# Antibody replacements against the transcriptional regulator ImmR

The target is the HTH-type transcriptional regulator ImmR from Bacteroidota.

Target sequence: METQALKELGRIIREKREEKGLTQIEVADKAELDRNYIGMVERGERNPSYLSLIKIAKGLNITVDQLIKP

Starting antibody Fv, numbered sequentially along each chain: VH: QVQLQESGPGLVKPSETLSLTCSVSGASSSRPINIWIRQPAGKGLEWIGRFHNTGPNYYNPSLRSRVTMSVDTSKNQFSLKLTSVTAADTAVYYCARLERSKYYGRYETYWGQGTLVTVSS VL: DIQMTQSPATLSASVGDRVSITCRASQSVDEYLAWYQQKPGKAPKLLIYKAKTLQSGVPSRFSGSGSGSEFTLTISSLQPDDFAIYYCQQHDDAVYTFGQGTKVEIK

Here is the predicted structure of the unmutated complex.
């Protein structure tokens, strides 16, 4: 359950990032997160806090609900 | 101080391949994104493509079928090839490099001087 | 593709004038917009990125504002060195689309 949820979140983030053609490092820079963080989240290796999700959504120029609904 | 310099033939015949190299010198402070941009005389800037050493390349869709970019890390060079050129490809070609700053949300940009490539029979 | 539209195409002004250039995006680019200055025969020079952040070494008379789909570059007191062509560029996606440019020339 928890591992599947984190993998699904990672898949969604990867999809939104790839739609823009951006690298994980570019999104981390826009989100003001550590350079490895986007990659770890995309692989399901991190459970991001709500504040981290806000930063990721900002870096992708989307809303937080777009990260959690599909 | 990072410096970029374009090199390659200034004249290319129609239907042939335009080939340019960008030489990078000076210390680089972070993960670069290498870019080619062109500007026809009296017109605006047109992005051609970008290359990241470990990430996917992304090309301008209107040029994608004719563009190849590559890098030679041992020589600190990256290259552009544009196939099947026509007079519409005559432009000043710039190489550029984006590097992440140590300050979040900030990046450093470096541009070459530009090189004119004329496509003429 | 995200389209970037600048206005005006040409702006005539005198030294000391306050000038503004507008850039509109075809969709929201949030704050991911840059401004460049280009002089004849020279490569473009980055002035502003992330809509409002001044690049190192750029004079404080330059400022940027806006977010979403409408942005403004302002020069508070035009100097002789500022007569040039100005481009906006979105950096929301990897395409990095430029506006068509605004020429600022001597009145």

All structures and binding outcomes here come from computation rather than measurement.

## 1. Heavy-chain Y104L + light-chain Y96S

For heavy-chain Y104L + light-chain Y96S, the predicted binding verdict is unfavorable. Heavy-chain Tyr104, in CDR-H3, rests against target Glu32, which leucine only grazes. Light-chain Tyr96, in CDR-L3, hydrogen-bonds to target Glu26, a contact the shorter serine loses. Either loss of reach could be responsible, and the starting design remains the current lead.

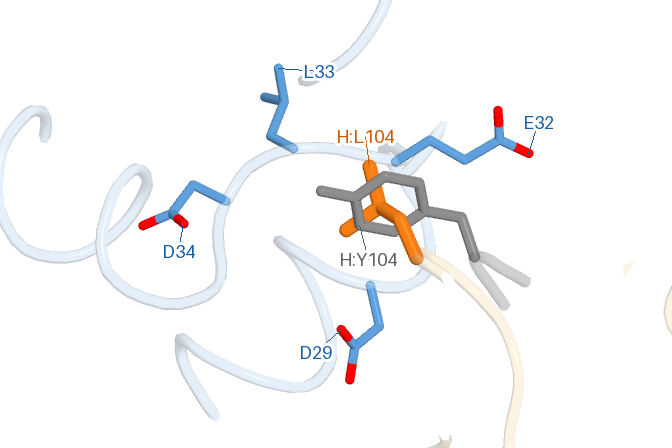
Heavy-chain Y104L near target Asp29, Glu32 and Leu33, with the old side chain gray, the new one orange and target residues blue. Only one of the repeated predictions is pictured each time, with dashes for its possible hydrogen bonds; the text goes by what most predictions agree on, which may be fewer bonds.

## 2. Heavy-chain R100Y

Introduce heavy-chain R100Y and the prediction is an improvement in binding. The CDR-H3 arginine forms a salt bridge with target Asp29 and a hydrogen bond to the target Leu33 backbone. Tyrosine instead lies against target Ile25 and Arg35, while heavy-chain Tyr107 also gains contact with Ile25. Covering this nonpolar side chain seems to outweigh the lost polar bonds, including that of light-chain Tyr96. This mutant becomes the current lead.

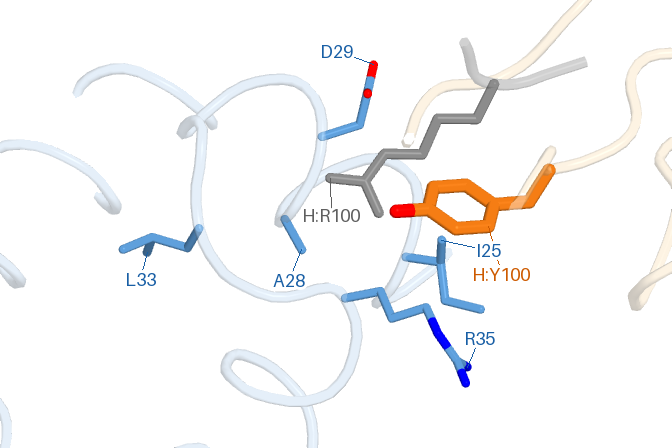
Heavy-chain R100Y among target Ile25, Asp29, Leu33 and Arg35.

## 3. Light-chain V29M

Light-chain V29M is expected to weaken the complex greatly. Val29, in CDR-L1, only brushes target Asn61, and the mutant has no reliable docked structure. So faint a contact does not explain the result. The longer methionine may disturb the loop that positions light-chain Ser28 and Asp30 against the target. The current lead stays.

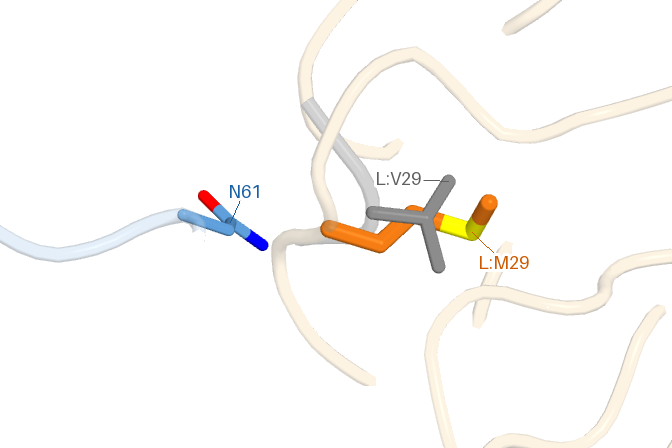
Light-chain V29M overlaid on the current lead's pose, beside target Asn61.

## 4. Light-chain K50D

Light-chain K50D is predicted to be strongly unfavorable for binding. Lys50, in CDR-L2, forms a salt bridge with target Glu32 and a hydrogen bond to the target Asp29 backbone. With aspartate, no dependable pose emerges, probably because a negative charge now faces an acidic patch. Lysine is retained.

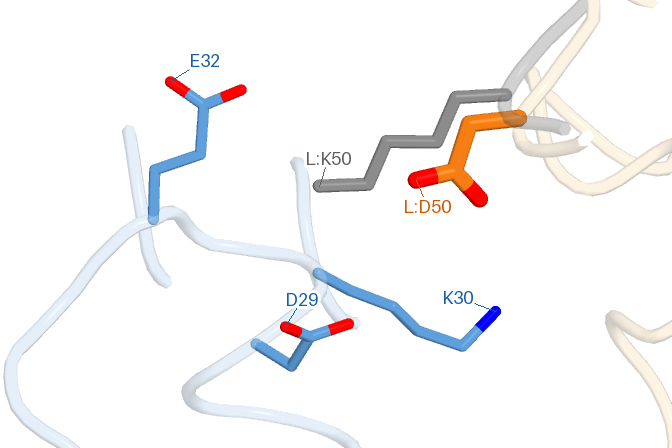
Light-chain K50D overlaid on the current lead's pose, near target Asp29, Lys30 and Glu32.

## 5. Heavy-chain I33L + R50Y + Y100V + light-chain A94P

Swapped into the current lead, heavy-chain I33L + R50Y + Y100V + light-chain A94P severely impairs modelled binding. In the current lead, heavy-chain Ile33 touches target Glu26, Arg50 pairs with that carboxylate, and Tyr100 covers target Ile25. Light-chain Ala94 makes a backbone-to-backbone hydrogen bond with target Lys20.

The mutant cannot be placed with confidence and is dropped. It removes a charge, shrinks a ring to valine and introduces proline, which has no amide hydrogen to donate, but these effects cannot be separated.

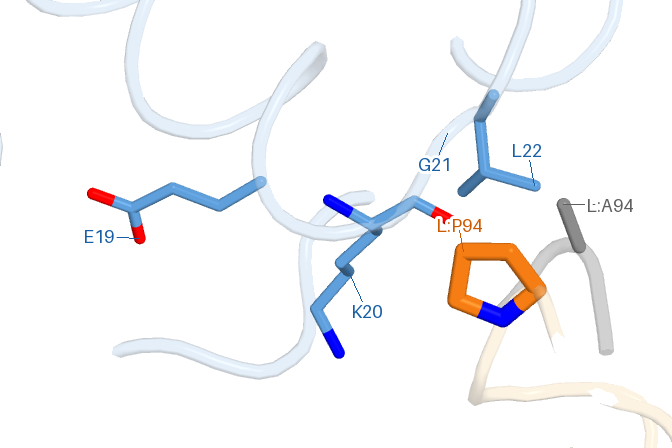
Light-chain A94P overlaid on the current lead's pose, near target Lys20 and Gly21.

## 6. Light-chain D92R

What light-chain D92R does to predicted binding is reduce it sharply. Asp92, in CDR-L3, forms a salt bridge with target Lys20 and a hydrogen bond with target Asn61. The arginine mutant finds no convincing pose, plausibly because it loses this pairing and brings a long, positive side chain toward the lysine. Aspartate stays.

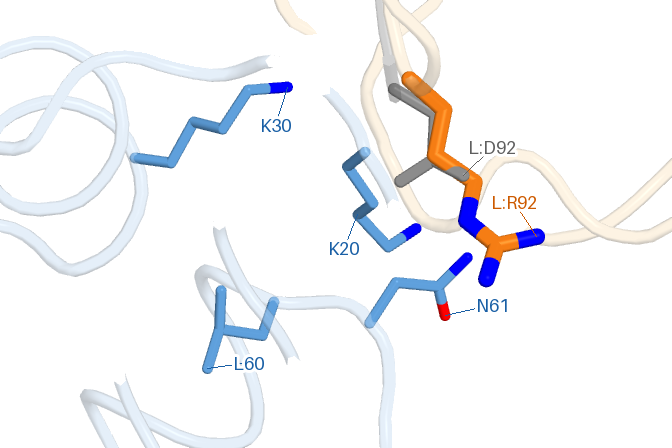
Light-chain D92R overlaid on the current lead's pose, among target Lys20, Lys30 and Asn61.

## 7. Heavy-chain N57P + Y58V + Y107I + light-chain D92F

For heavy-chain N57P + Y58V + Y107I + light-chain D92F, the computed verdict is strongly unfavorable. Heavy-chain position 57 has no lasting target contact either way, and Val58 still touches target Gly21. Heavy-chain Ile107, however, loses the tyrosine's contacts with target Ile25 and Glu26.

Light-chain Phe92 makes a backbone hydrogen bond to target Lys30 but gives up target Lys20 and Asn61. The pose shifts, and light-chain Ser28 and Asp30 also lose their grip on target Asn61 and Lys58. Loss of this polar network is a likely contributor, and the current lead stands.

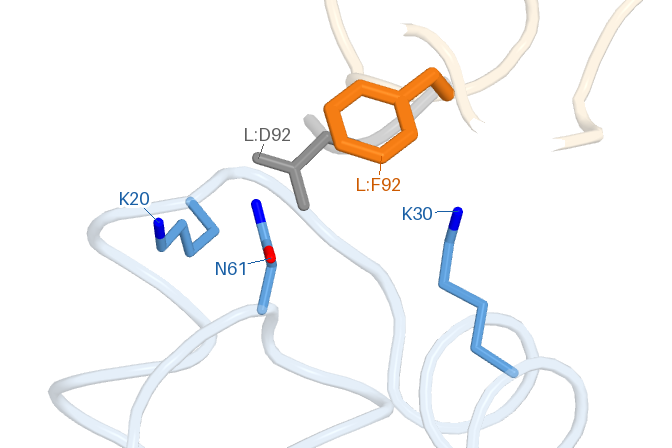
Light-chain D92F near target Lys20, Lys30 and Asn61.

## 8. Heavy-chain R50L + Y100G + Y107H + light-chain Y32A

Introduce heavy-chain R50L + Y100G + Y107H + light-chain Y32A and a steep decline in binding is predicted. The heavy-chain replacements remove the charge paired with target Glu26 and delete or shrink the rings over target Ile25. Light-chain Ala32 lacks the tyrosine side chain that lies along target Lys30. No trustworthy pose results, probably because so much contact surface goes at once. None of the replacements is kept.

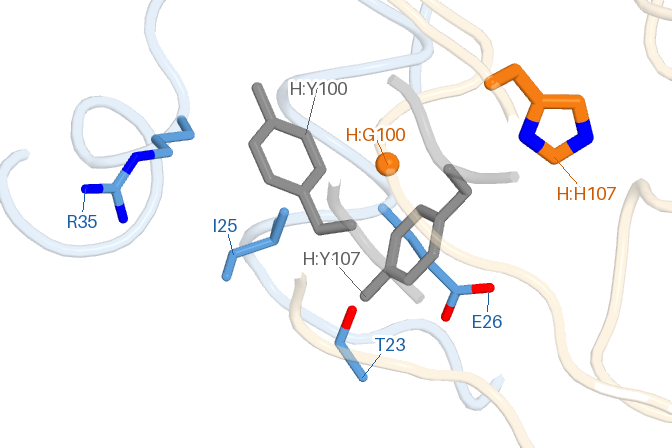
Heavy-chain Y107H + Y100G overlaid on the current lead's pose, near target Ile25, Glu26 and Arg35.

## 9. Heavy-chain R106K + light-chain S28N + D92N + A94E

Heavy-chain R106K + light-chain S28N + D92N + A94E is expected to weaken the complex greatly. Heavy-chain Arg106 only skims target Asp29, while light-chain Ser28 and Ala94 bond through their backbones to target Asn61 and Lys20, respectively. Light-chain Asn92 keeps the size of aspartate without its charge for Lys20. That is a plausible cause, but the mutant's pose is too uncertain to apportion the loss. The current lead stays.

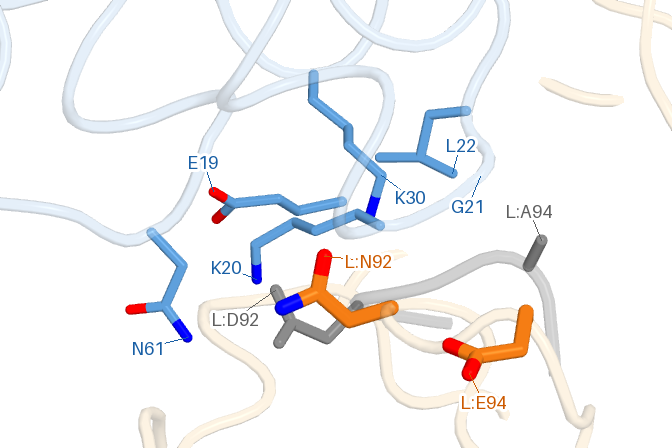
Light-chain D92N + A94E overlaid on the current lead's pose, near target Lys20, Gly21 and Asn61.

## 10. Heavy-chain R50V + light-chain Y32E

Heavy-chain R50V + light-chain Y32E is predicted to be highly unfavorable for binding. Valine cannot reproduce the arginine's salt bridge with target Glu26 or its hydrogen bond to the target Gly21 backbone. Glutamate might seem suited to target Lys30 and Lys58, but it lacks the tyrosine's flat packing surface. The pair yields no credible pose and is set aside, with either replacement possibly responsible.

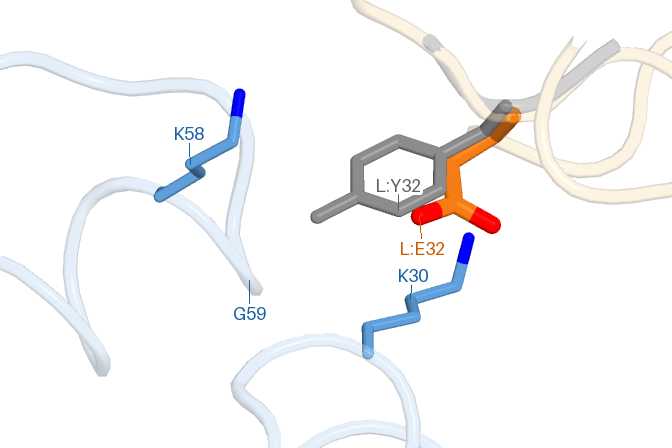
Light-chain Y32E overlaid on the current lead's pose, near target Lys30, Lys58 and Gly59.

## 11. Heavy-chain G55I + light-chain H91T

Swapped into the current lead, heavy-chain G55I + light-chain H91T boosts predicted binding. Heavy-chain position 55, in CDR-H2, has no persistent target contact before or after, and light-chain Thr91 keeps the histidine's backbone hydrogen bond to target Lys30.

The differences lie nearby. Light-chain Tyr96 regains its bond to target Glu26, and heavy-chain Asn57 takes over from Arg50 at the target Gly21 backbone. The benefit may therefore be indirect, and neither replacement can be credited alone. Both enter the current lead.

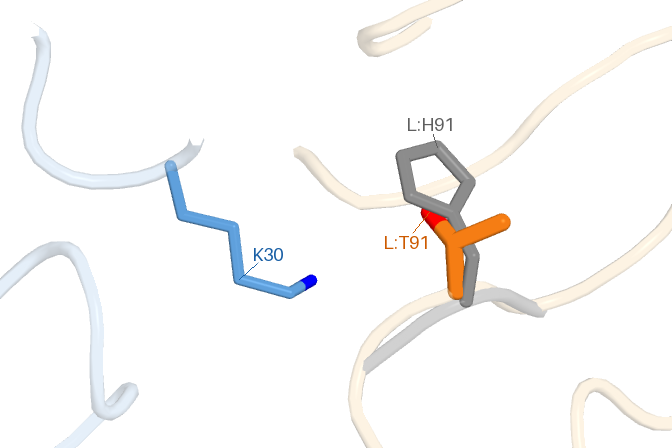
Light-chain H91T beside target Lys30.

## 12. Light-chain K50N + D92P

Relative to the current lead, light-chain K50N + D92P sharply reduces computed binding. Asparagine removes the charge paired with target Glu32. Proline removes the carboxylate serving target Lys20 and Asn61, and also constrains CDR-L3. The model settles on no clear pose, consistent with losing salt bridges on both sides of target Lys30. The pair is discarded.

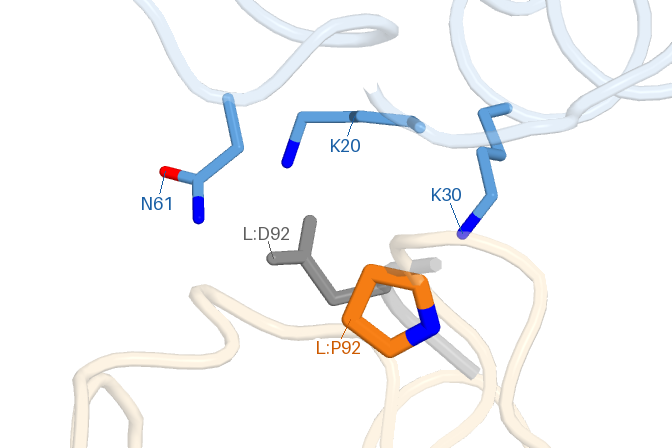
Light-chain D92P overlaid on the current lead's pose, near target Lys20, Lys30 and Asn61.

## 13. Light-chain T91W

For light-chain T91W, the predicted verdict is unfavorable. Tryptophan keeps the backbone hydrogen bond to target Lys30 and adds packing against it, while light-chain Tyr49 gains a bond to target Asp29. These contacts do not explain the decline. The large ring may crowd its neighbors, a cost that extra contact need not repay. Threonine stays.

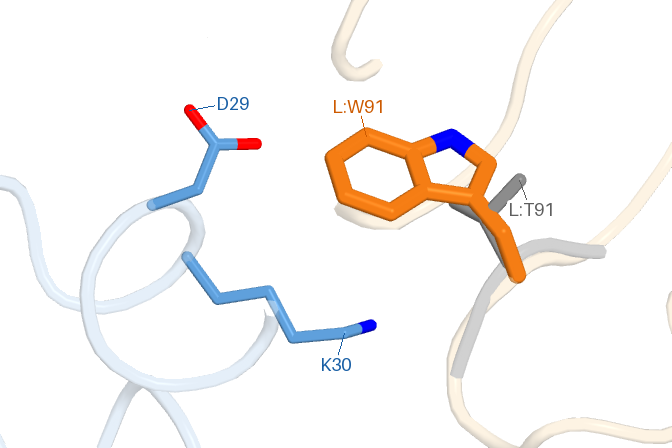
Light-chain T91W near target Asp29 and Lys30.

## 14. Light-chain D92Y

Introduce light-chain D92Y and the model gives a large decline in binding, with no reliable pose. Tyrosine can form hydrogen bonds, but it is bulky and offers target Lys20 no countercharge. Since this neutral replacement and arginine each fare badly alone, the site between target Lys20 and Asn61 appears to favor a compact acid. The current lead is unchanged.

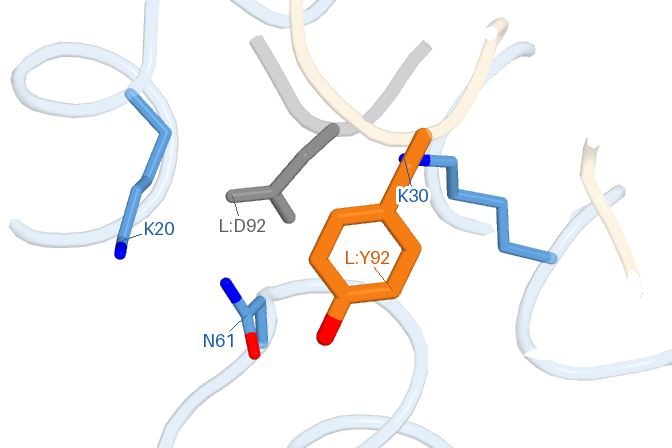
Light-chain D92Y near target Lys20, Lys30 and Asn61.

## 15. Heavy-chain N53Y + S101G + light-chain E31S + Y32W

Heavy-chain N53Y + S101G + light-chain E31S + Y32W is expected to strengthen the complex. Neither heavy-chain position holds a steady target contact before or after, although nearby Ile55 now meets target Gly21 and Leu22.

Light-chain Ser31 gives up a salt bridge with target Lys58 but removes a negative charge close to target Glu32. Light-chain Trp32 loses the tyrosine's bond to the target Lys30 backbone, keeps the one to Lys58, and extends its packing from these lysines to target Gly59. Broader packing and less repulsion may explain the gain, though no replacement is tested alone. All four join the current lead.

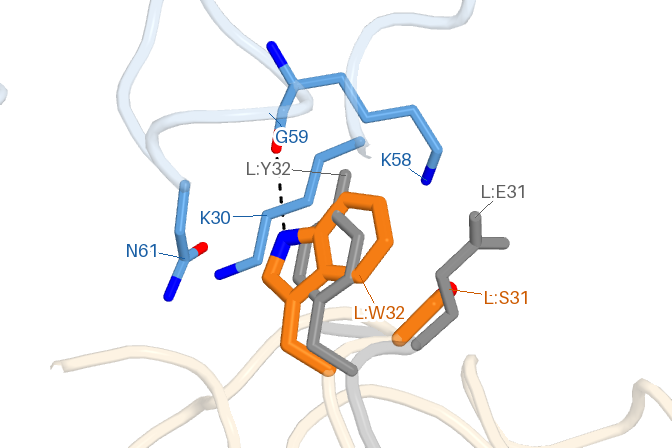
Light-chain Y32W + E31S near target Lys30, Lys58 and Gly59.

## 16. Heavy-chain I33T + light-chain Y96H

Heavy-chain I33T + light-chain Y96H is predicted to be unfavorable for binding. Heavy-chain Ile33, in CDR-H1, sits against target Thr23 and Glu26, while light-chain Tyr96 hydrogen-bonds to Glu26. Neither smaller replacement maintains contact. Heavy-chain Tyr100 picks up a bond to Glu26, but this apparently does not compensate, and the current lead stays.

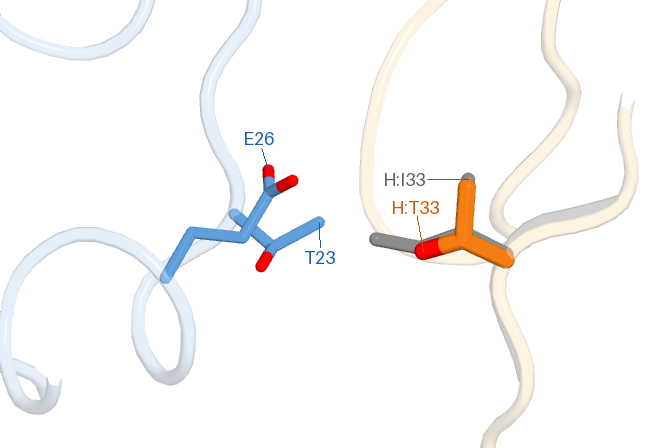
Heavy-chain I33T beside target Thr23 and Glu26.

## 17. Light-chain W32L + A94F

Swapped into the current lead, light-chain W32L + A94F severely impairs predicted binding. Leucine lacks both the broad face and the side-chain hydrogen-bond donor that tryptophan offers around target Lys58. Phenylalanine adds bulk where alanine lies close to target Lys20 and Gly21. Either could account for the absence of a dependable pose, and neither is kept.

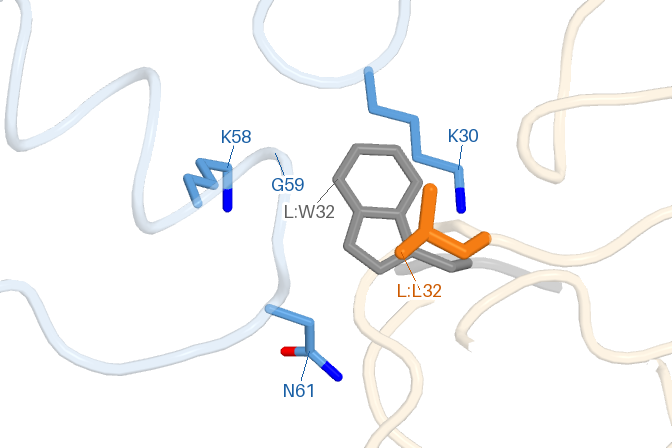
Light-chain W32L near target Lys30, Lys58 and Gly59.

## What ImmR asks of a binder

The best design is mutant 15, carrying heavy-chain N53Y + G55I + R100Y + S101G and light-chain E31S + Y32W + H91T. It has a confidently modelled interface and is predicted to bind far better than the starting design.

Final sequence: VH: QVQLQESGPGLVKPSETLSLTCSVSGASSSRPINIWIRQPAGKGLEWIGRFHYTIPNYYNPSLRSRVTMSVDTSKNQFSLKLTSVTAADTAVYYCARLEYGKYYGRYETYWGQGTLVTVSS VL: DIQMTQSPATLSASVGDRVSITCRASQSVDSWLAWYQQKPGKAPKLLIYKAKTLQSGVPSRFSGSGSGSEFTLTISSLQPDDFAIYYCQQTDDAVYTFGQGTKVEIK

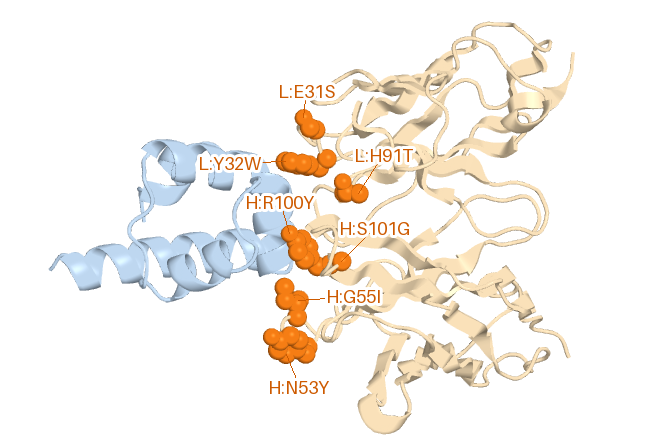
The final complex, with the target pale blue, the antibody pale orange and side chains that differ from the start as orange spheres.

The predictions favor matched charges at light-chain Asp92, between target Lys20 and Asn61, and light-chain Lys50, beside target Asp29 and Glu32. They also favor tyrosine at heavy-chain position 100, covering target Ile25 alongside heavy-chain Tyr107.

Evidence from combined replacements is less direct. It favors a large aromatic residue at light-chain position 32, over target Lys30, Lys58 and Gly59, and a small one at light-chain position 94, by target Gly21. Around target Glu26, it favors the charge of heavy-chain Arg50, the nonpolar bulk of heavy-chain Ile33 and the hydroxyl of light-chain Tyr96.

The models argue against reversing or removing the key charges and against stripping away the aromatic contacts. They also disfavor added bulk at light-chain positions 29 and 91, where valine and threonine fare better than methionine and tryptophan.